Student: The target is a restriction endonuclease from Caldanaerobacter subterraneus, possibly just one domain of it: MTGKEFESFIYDLFERMGYSVRLTPSSRDQGIDLIATKNGLSIGIQAKRYSTKVSNKAIQEAVAGMKYYNLSKVIVITNNYFTKSAIQLAEANEIILWDRTILTEKIRDFYS

The starting binder is a nanobody: EVQLVESGGGLVQAGGSLRLSCVASGIDGILLFMAWYRQPPGNERDWVATIVGDWISYADSVKGRFTVSRDNAKNTLYLQMNSLEPEDTATYYCWDFLYDIWGQGTLVTVSS

Backbone model:
């Protein structure tokens, strides 16, 4: 699965959750791949396929993108897990983390 | 223990059809996030298709010729390949994205 295919899936997932979704421009985005809007609230989404645990680097990119797009909420989504240091950095910056467990539950909820 | 086993590969003439199967065992019921990949001789694995419930996405090179389907009662993923071309010659793999598990592969050879 390419990164674009994972992003397409996440796009569909958030539409099923009731969000209006748009892709950010180009592969040179500022750490945010999609923006989902519902009831006037916009959420940034970083949706990247990782073969290993997600490190601080991904969270740092999400924080930078949160500021660039002036977002109050960002979710980092992976088919894997996060390192302890990534979790700590996300908590310090109010970045929401969806690991494999959470992603699996969303799939069960919206794609049965 | 989770295992994926592909079958249905073989030798077929150009223009022919094959149906591949991927049987899953040891998974808690449902094939949630599955993909087909192929590896042509001497090349990298290429993405073919992804299925998540009723959401299905295809590589451009196979659209209109290949169809992915699923039988949850049999824990089986299918790839129907029609209008086969010599360029479709490859070892075909199924992949569980959430568990990060590959099958052993099944060889498809399309002769001209």
């Amino acid at each position: 699965m390419t990164g674009k295919e994972f992003e397409s899936f996440i796009y569909d997932l958030f539409e099923r959750m009731g969000y209006s979704v748009r892709l950010t421009p180009s592969s040179r985005d500022q750490g945010i791949d999609l923006i989902a809007t519902k009831n006037g609230l916009s959420i940034g989404i970083q949706a990247k396929r990782y073969s290993t645990k997600v490190s601080n680097k991904a969270i740092q990119e999400a924080v930078a993108g949160m500021k660039y797009y002036n977002l109050s909420k960002v979710i980092v989504i992976t088919n894997n897990y996060f390192t302890k240091s990534a979790i700590q950095l996300a908590e310090a910056n109010e970045i929401i983390l969806w690991d494999r467990t959470i992603l699996t539950e969303k799939i069960r909820d919206f794609y049965s | 223990e989770v295992q994926l086993v592909e079958s249905g590969g073989g030798l077929v003439q150009a223009g022919g059809s094959l149906r591949l199967s991927c049987v899953a065992s040891g998974i808690d019921g449902i094939l949630l996030f599955m993909a087909w990949y192929r590896q042509p001789p001497g090349n990298e694995r290429d993405w073919v298709a992804t299925i998540v419930g009723d959401w299905i996405s295809y590589a451009d090179s196979v659209k209109g010729r290949f169809t992915v389907s699923r039988d949850n009662a049999k824990n089986t993923l299918y790839l129907q390949m029609n209008s086969l071309e010599p360029e479709d010659t490859a070892t075909y793999y199924c992949w569980d994205f959430l568990y990060d598990i590959w099958g052993q592969g099944t060889l498809v050879t399309v002769s001209s």

Where do they meet?

Tutor: Mostly on target helices bearing E5, F6, S8, F9, D12, R16, R100, L103, T104, I107 and R108, plus loop residues including M1, N79, Y111 and S112. The nanobody uses all three CDR loops and some framework. Numbering is sequential along each chain. All structures and binding outcomes here are computed, not measured. Each round edits the parent, the best design so far.

Student: What does round one do with F33W in CDR1 and S57T in CDR2?

Tutor: The variant is predicted to bind far more weakly. Binder F33 rests against target M1, F9 and I107, while S57 has no steady contact. No reliable pose emerges afterward, so the cause is unclear.

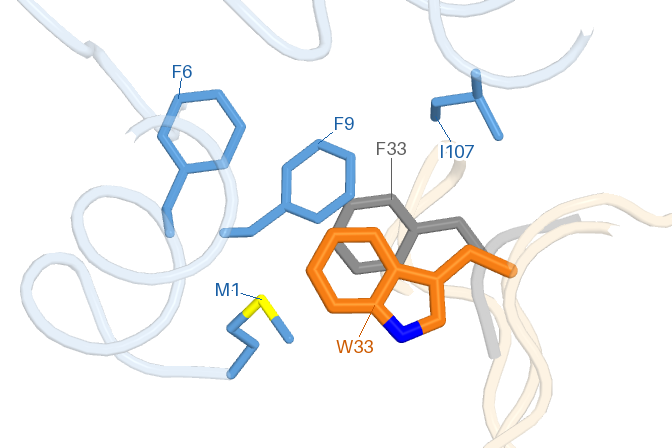
F33W near target M1, F6, F9 and I107, with the old side chain gray, the new orange and target residues blue. In every panel, a dashed line is a polar contact in that particular model; some don't hold up in repeat predictions, and the text doesn't count them.

Student: And V52F in CDR2 with L98Y in CDR3?

Tutor: They are predicted to be very harmful, leaving the binder's placement uncertain. V52 lies against target F9 and Y111, and L98 against target L103, T104 and I107. Aromatic rings may crowd either spot.

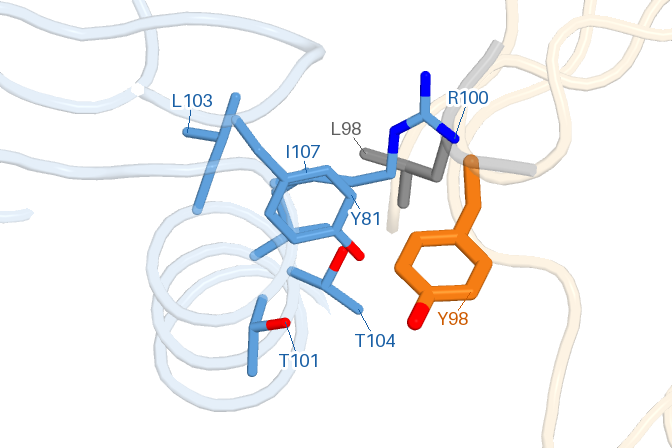
L98Y near target R100, L103, T104 and I107.

Student: How about G53P and S57Y, both in CDR2?

Tutor: This pair is predicted to bind much more weakly, with no dependable pose. G53 only grazes target Y111, but proline restricts the backbone and could distort the loop.

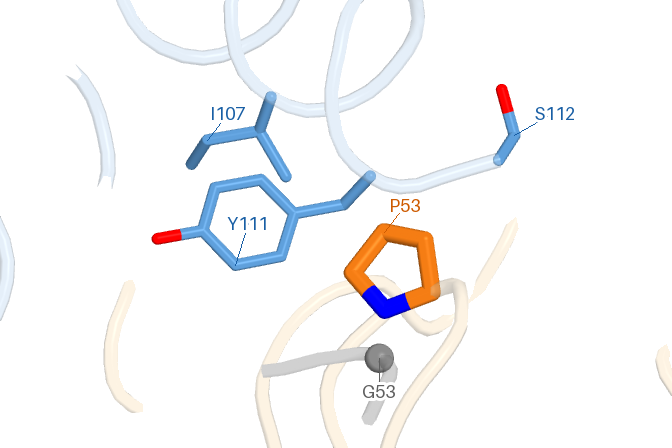
G53P near target I107, Y111 and S112.

Student: Round four combines L31G, F33W and L98E.

Tutor: It is predicted to bind more tightly and becomes the parent. E98 trades leucine's nonpolar packing and backbone hydrogen bond for a salt bridge with target R108. W33 touches target M1, F6 and I107, while position 31 still has no steady contact. The pose shifts, taking binder F97 off target M1, F6 and R49. The charge pairing plausibly helps, though no edit is isolated. F33W also appears in round one, so its company evidently matters.

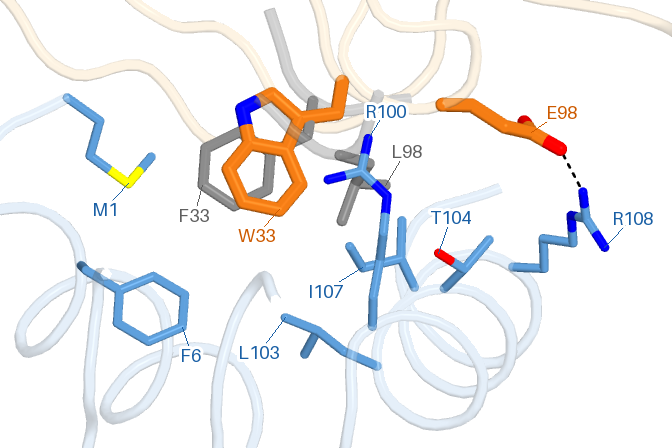
F33W and L98E near target M1, F6, I107 and R108.

Student: What follows from G53S with F97L?

Tutor: The design is predicted to bind far more weakly and cannot be placed with confidence. In the parent, CDR3's F97 sits against target N79 and R100, its backbone hydrogen-bonded to R100. Leucine may cover that patch poorly, or serine may hinder CDR2.

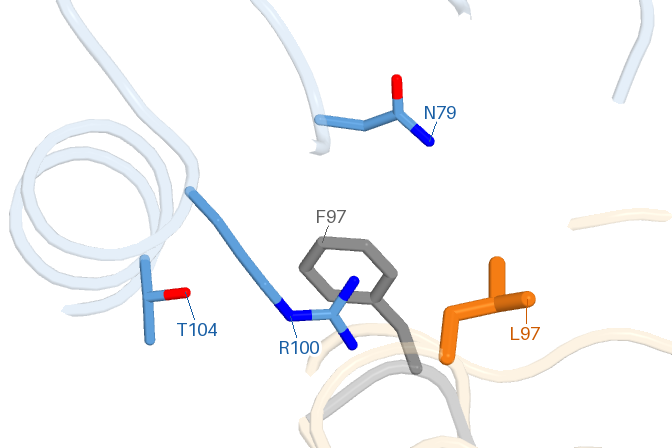
F97L laid onto the parent's pose, near target N79, R100 and T104.

Student: What about G53R and D54N?

Tutor: Together they are predicted to be very harmful, and the pose becomes uncertain. Binder D54 forms a salt bridge with target R16. Asparagine removes that negative charge, and the added arginine might repel R16.

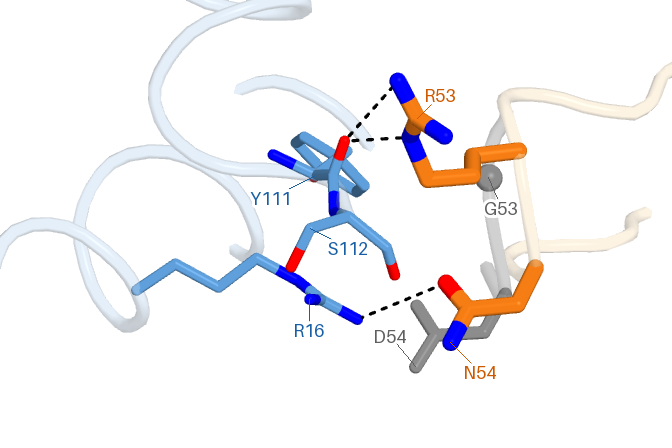
G53R and D54N near target R16, Y111 and S112.

Student: Round seven brings S57Y, F97Y and D100Y.

Tutor: It is predicted to bind much more weakly, without a credible pose. Binder S57 brushes target E5, and binder D100 brushes target R100. The tyrosines add bulk and remove a negative charge near that arginine, either of which could hurt.

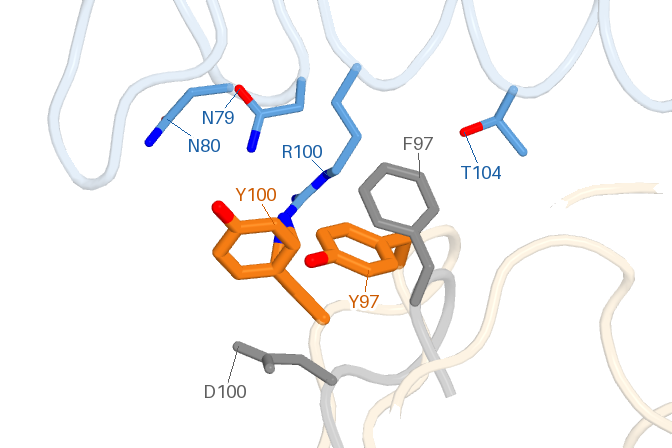
F97Y and D100Y near target N79, N80, R100 and T104.

Student: And L32M with W55R?

Tutor: They are predicted to be strongly harmful, with no clear docking position. CDR2's W55 spreads across target M1, S8, F9, D12 and Y111, and arginine probably cannot replace that broad ring. The edit at CDR1's L32, which touches target I107, R108 and S112, may also contribute.

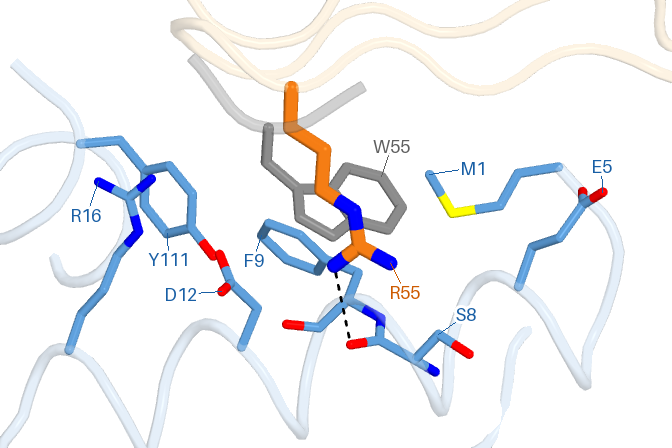
W55R near target M1, S8, F9, D12 and Y111.

Student: How do L32F and D100E fare?

Tutor: The variant is predicted to bind far more weakly and lacks a trustworthy pose. Phenylalanine enlarges a side chain beside target I107 and R108, while glutamate keeps the charge near target R100. The contacts don't explain so large a drop.

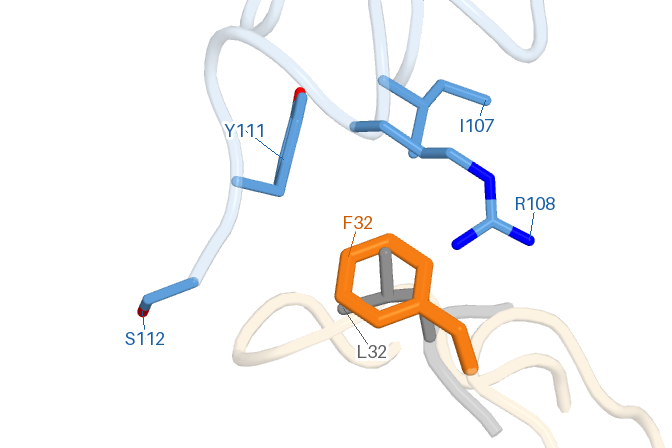
L32F near target I107, R108, Y111 and S112.

Student: Round ten has L32K, T50I and F97I.

Tutor: The trio is predicted to be very harmful, leaving the complex unresolved. Binder T50, against target M1, loses its hydroxyl, while positions 32 and 97 change character at existing contacts. Their effects can't be separated.

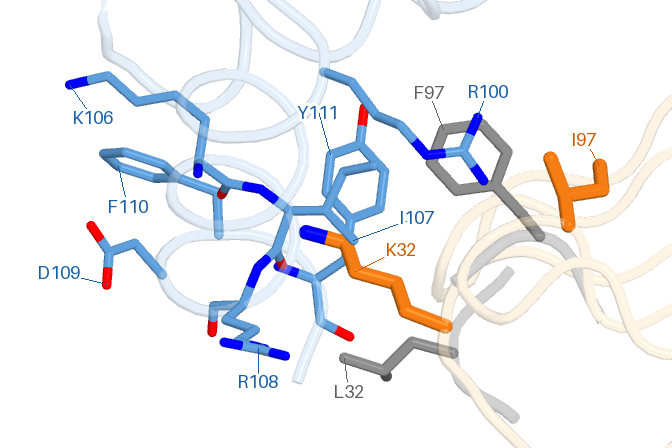
F97I and L32K laid onto the parent's pose, near target R100, I107 and R108.

Student: What happens with G29R in CDR1 and F97L?

Tutor: That design is predicted to bind more weakly. Position 29 has no steady contact either way. L97 only skims target R100, losing the backbone hydrogen bond and the packing on target N79, which may explain the decline. Binder W33 also swaps target M1 for N79.

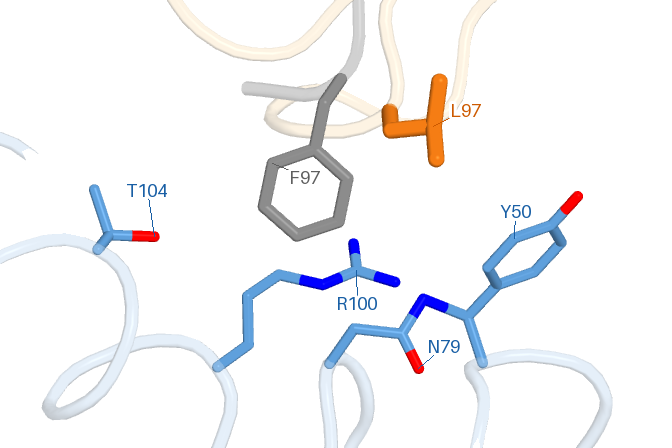
F97L near target N79, R100 and T104.

Student: And T50W, W55V and F97S?

Tutor: They are predicted to be severely harmful, and no convincing pose appears. Valine and serine remove rings that cover the target, while tryptophan at 50 may crowd target M1.

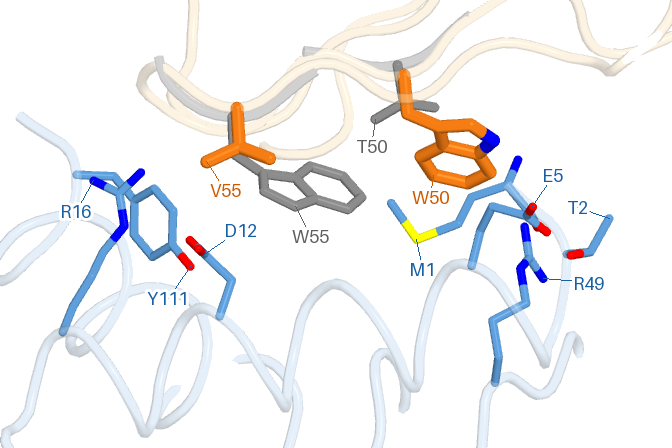
W55V and T50W laid onto the parent's pose, near target M1, E5, D12 and Y111.

Student: Round thirteen makes I30K, L32R and S57T.

Tutor: This variant is predicted to bind more tightly, so all three carry forward. T57 packs against target E5, which serine only brushes, perhaps thanks to its extra methyl. K30 lightly touches target S112, where isoleucine has no steady contact, and binder W33 gains target N79. R32 gives up leucine's contacts, so those seem dispensable here. No single edit can claim the gain.

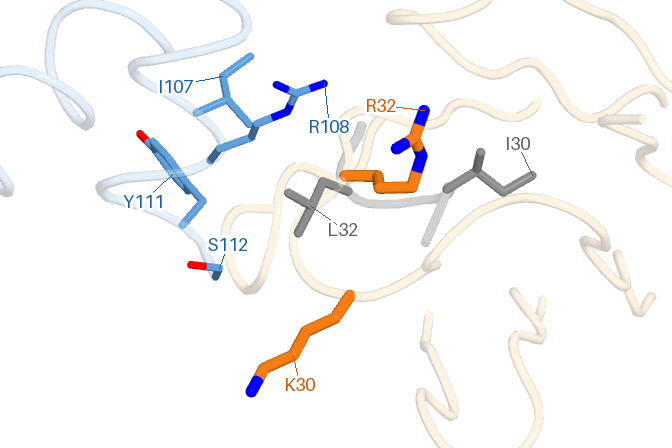
L32R and I30K near target I107, R108, Y111 and S112.

Student: What of G31P, T57S and F97W?

Tutor: The combination is predicted to bind more weakly. W97 adds target L103 and a hydrogen bond to target T104. However, S57 slips back from target E5, and P31 loses glycine's light touch on target I107, Y111 and S112. Those losses may outweigh the additions.

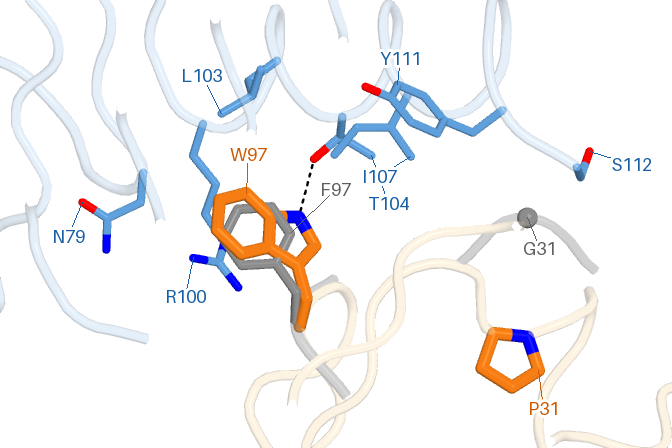
F97W and G31P near target N79, R100, T104 and Y111.

Student: And F97Q with Y99E, both in CDR3?

Tutor: They are predicted to be helpful, giving a new parent. Q97 keeps the backbone bond to target R100 and hydrogen-bonds to target N79 and T104, so an amide seems to suit this polar patch. Position 99 has no steady contact before or after, though its charge could matter. Binder K30 settles against target S112, and W33 gains target F9.

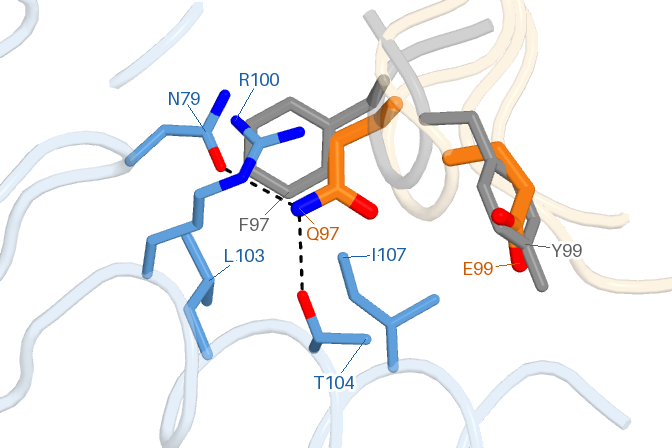
F97Q and Y99E near target N79, R100 and T104.

Student: Round sixteen pairs G31L with W95H in CDR3.

Tutor: It is predicted to bind much more weakly. Both positions lose their faint contacts, including W95's with target N79. Binder W33 leaves target M1 and F6, and binder R32 approaches target R108, a like charge. The edits may be unseating CDR1.

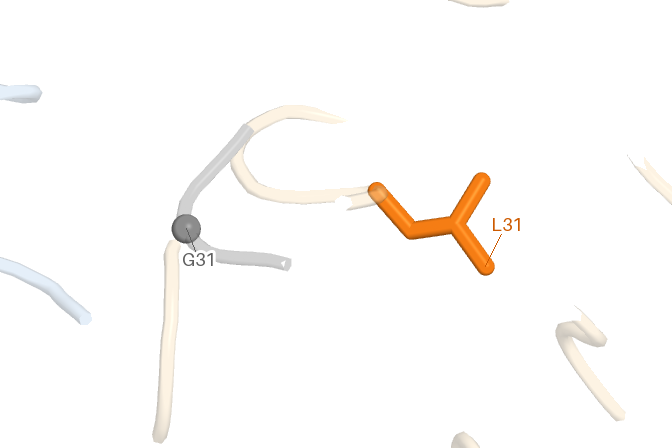
G31L with the parent laid onto the new pose, and no target residue close enough to draw.

Student: How about G31S, D54K and D100F?

Tutor: The set is predicted to be very harmful. S31 hydrogen-bonds to the backbone of target Y111 and S112, and F100 extends from target R100 to N79 and N80. But K54 loses the salt bridge to target R16, and binder R32 again nears target R108. Poorer charge matching probably outweighs the new contacts.

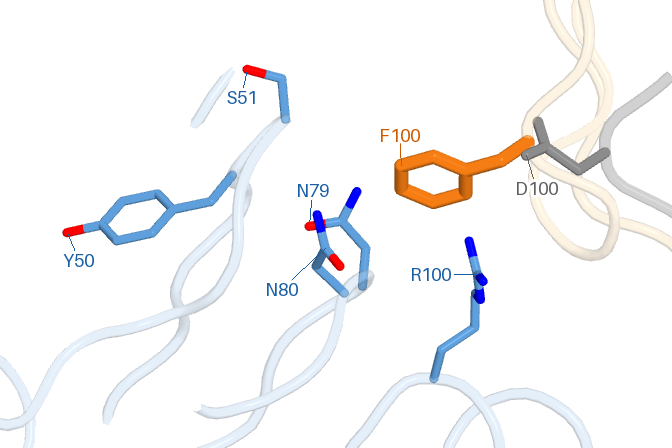
D100F near target N79, N80 and R100.

Student: What do K30R, T50D and G53I do?

Tutor: The result is predicted to bind far more weakly, with its position in doubt. Aspartate puts a charge against nonpolar target M1, which may be costly. The edits beside target S112 and Y111 could also contribute.

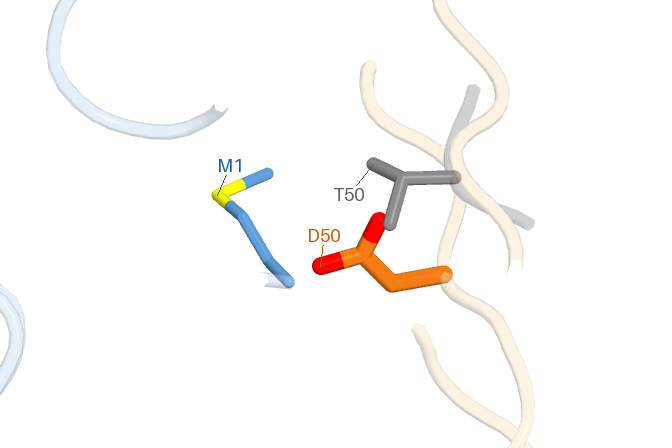
T50D near target M1.

Student: And G31A with G53E?

Tutor: They too are predicted to be strongly harmful, with no reliable pose. Both glycines only graze the target around Y111, so they may matter for loop shape or for leaving room.

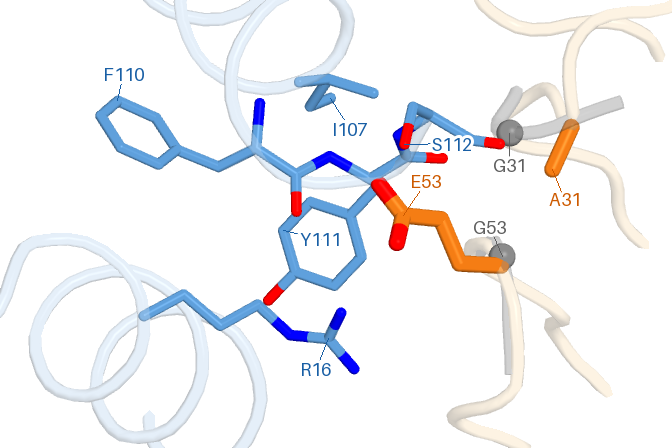
G53E and G31A laid onto the parent's pose, near target R16, I107, Y111 and S112.

Student: Which design is best overall?

Tutor: Round fifteen's, carrying I30K, L31G, L32R, F33W, S57T, F97Q, L98E and Y99E. It has a confidently modelled interface and is predicted to bind far more tightly than the start: EVQLVESGGGLVQAGGSLRLSCVASGIDGKGRWMAWYRQPPGNERDWVATIVGDWITYADSVKGRFTVSRDNAKNTLYLQMNSLEPEDTATYYCWDQEEDIWGQGTLVTVSS

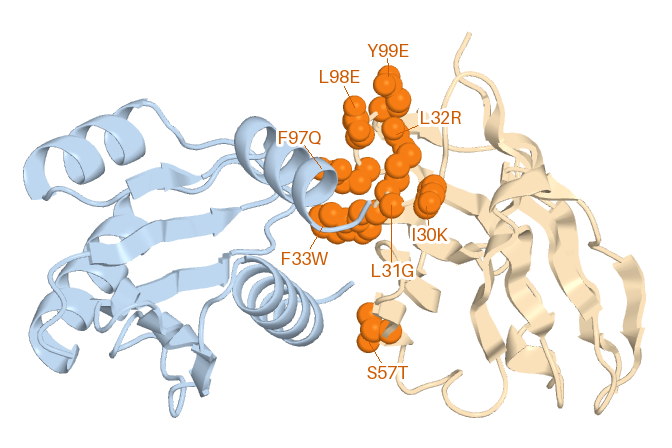
The final complex, target pale blue and binder pale orange, with side chains that differ from the start as orange spheres.

Student: So what does this target want from a binder?

Tutor: The predictions favor broad aromatic side chains over its nonpolar patch: binder W33 on target M1, F6, F9 and I107, and W55 on target M1, S8, F9 and D12. Binder W47, T50, V52 and T57 pack around them.

They also favor acids facing the target's arginines, with binder D54 at R16, E98 at R108 and D100 at R100, and an amide at binder 97 to hydrogen-bond with target N79 and T104.

They argue against replacing binder G31, G53 or W55, putting bulk or charge at binder 50, or removing the acid at binder 54. Every round changes several residues, so these preferences remain inferences.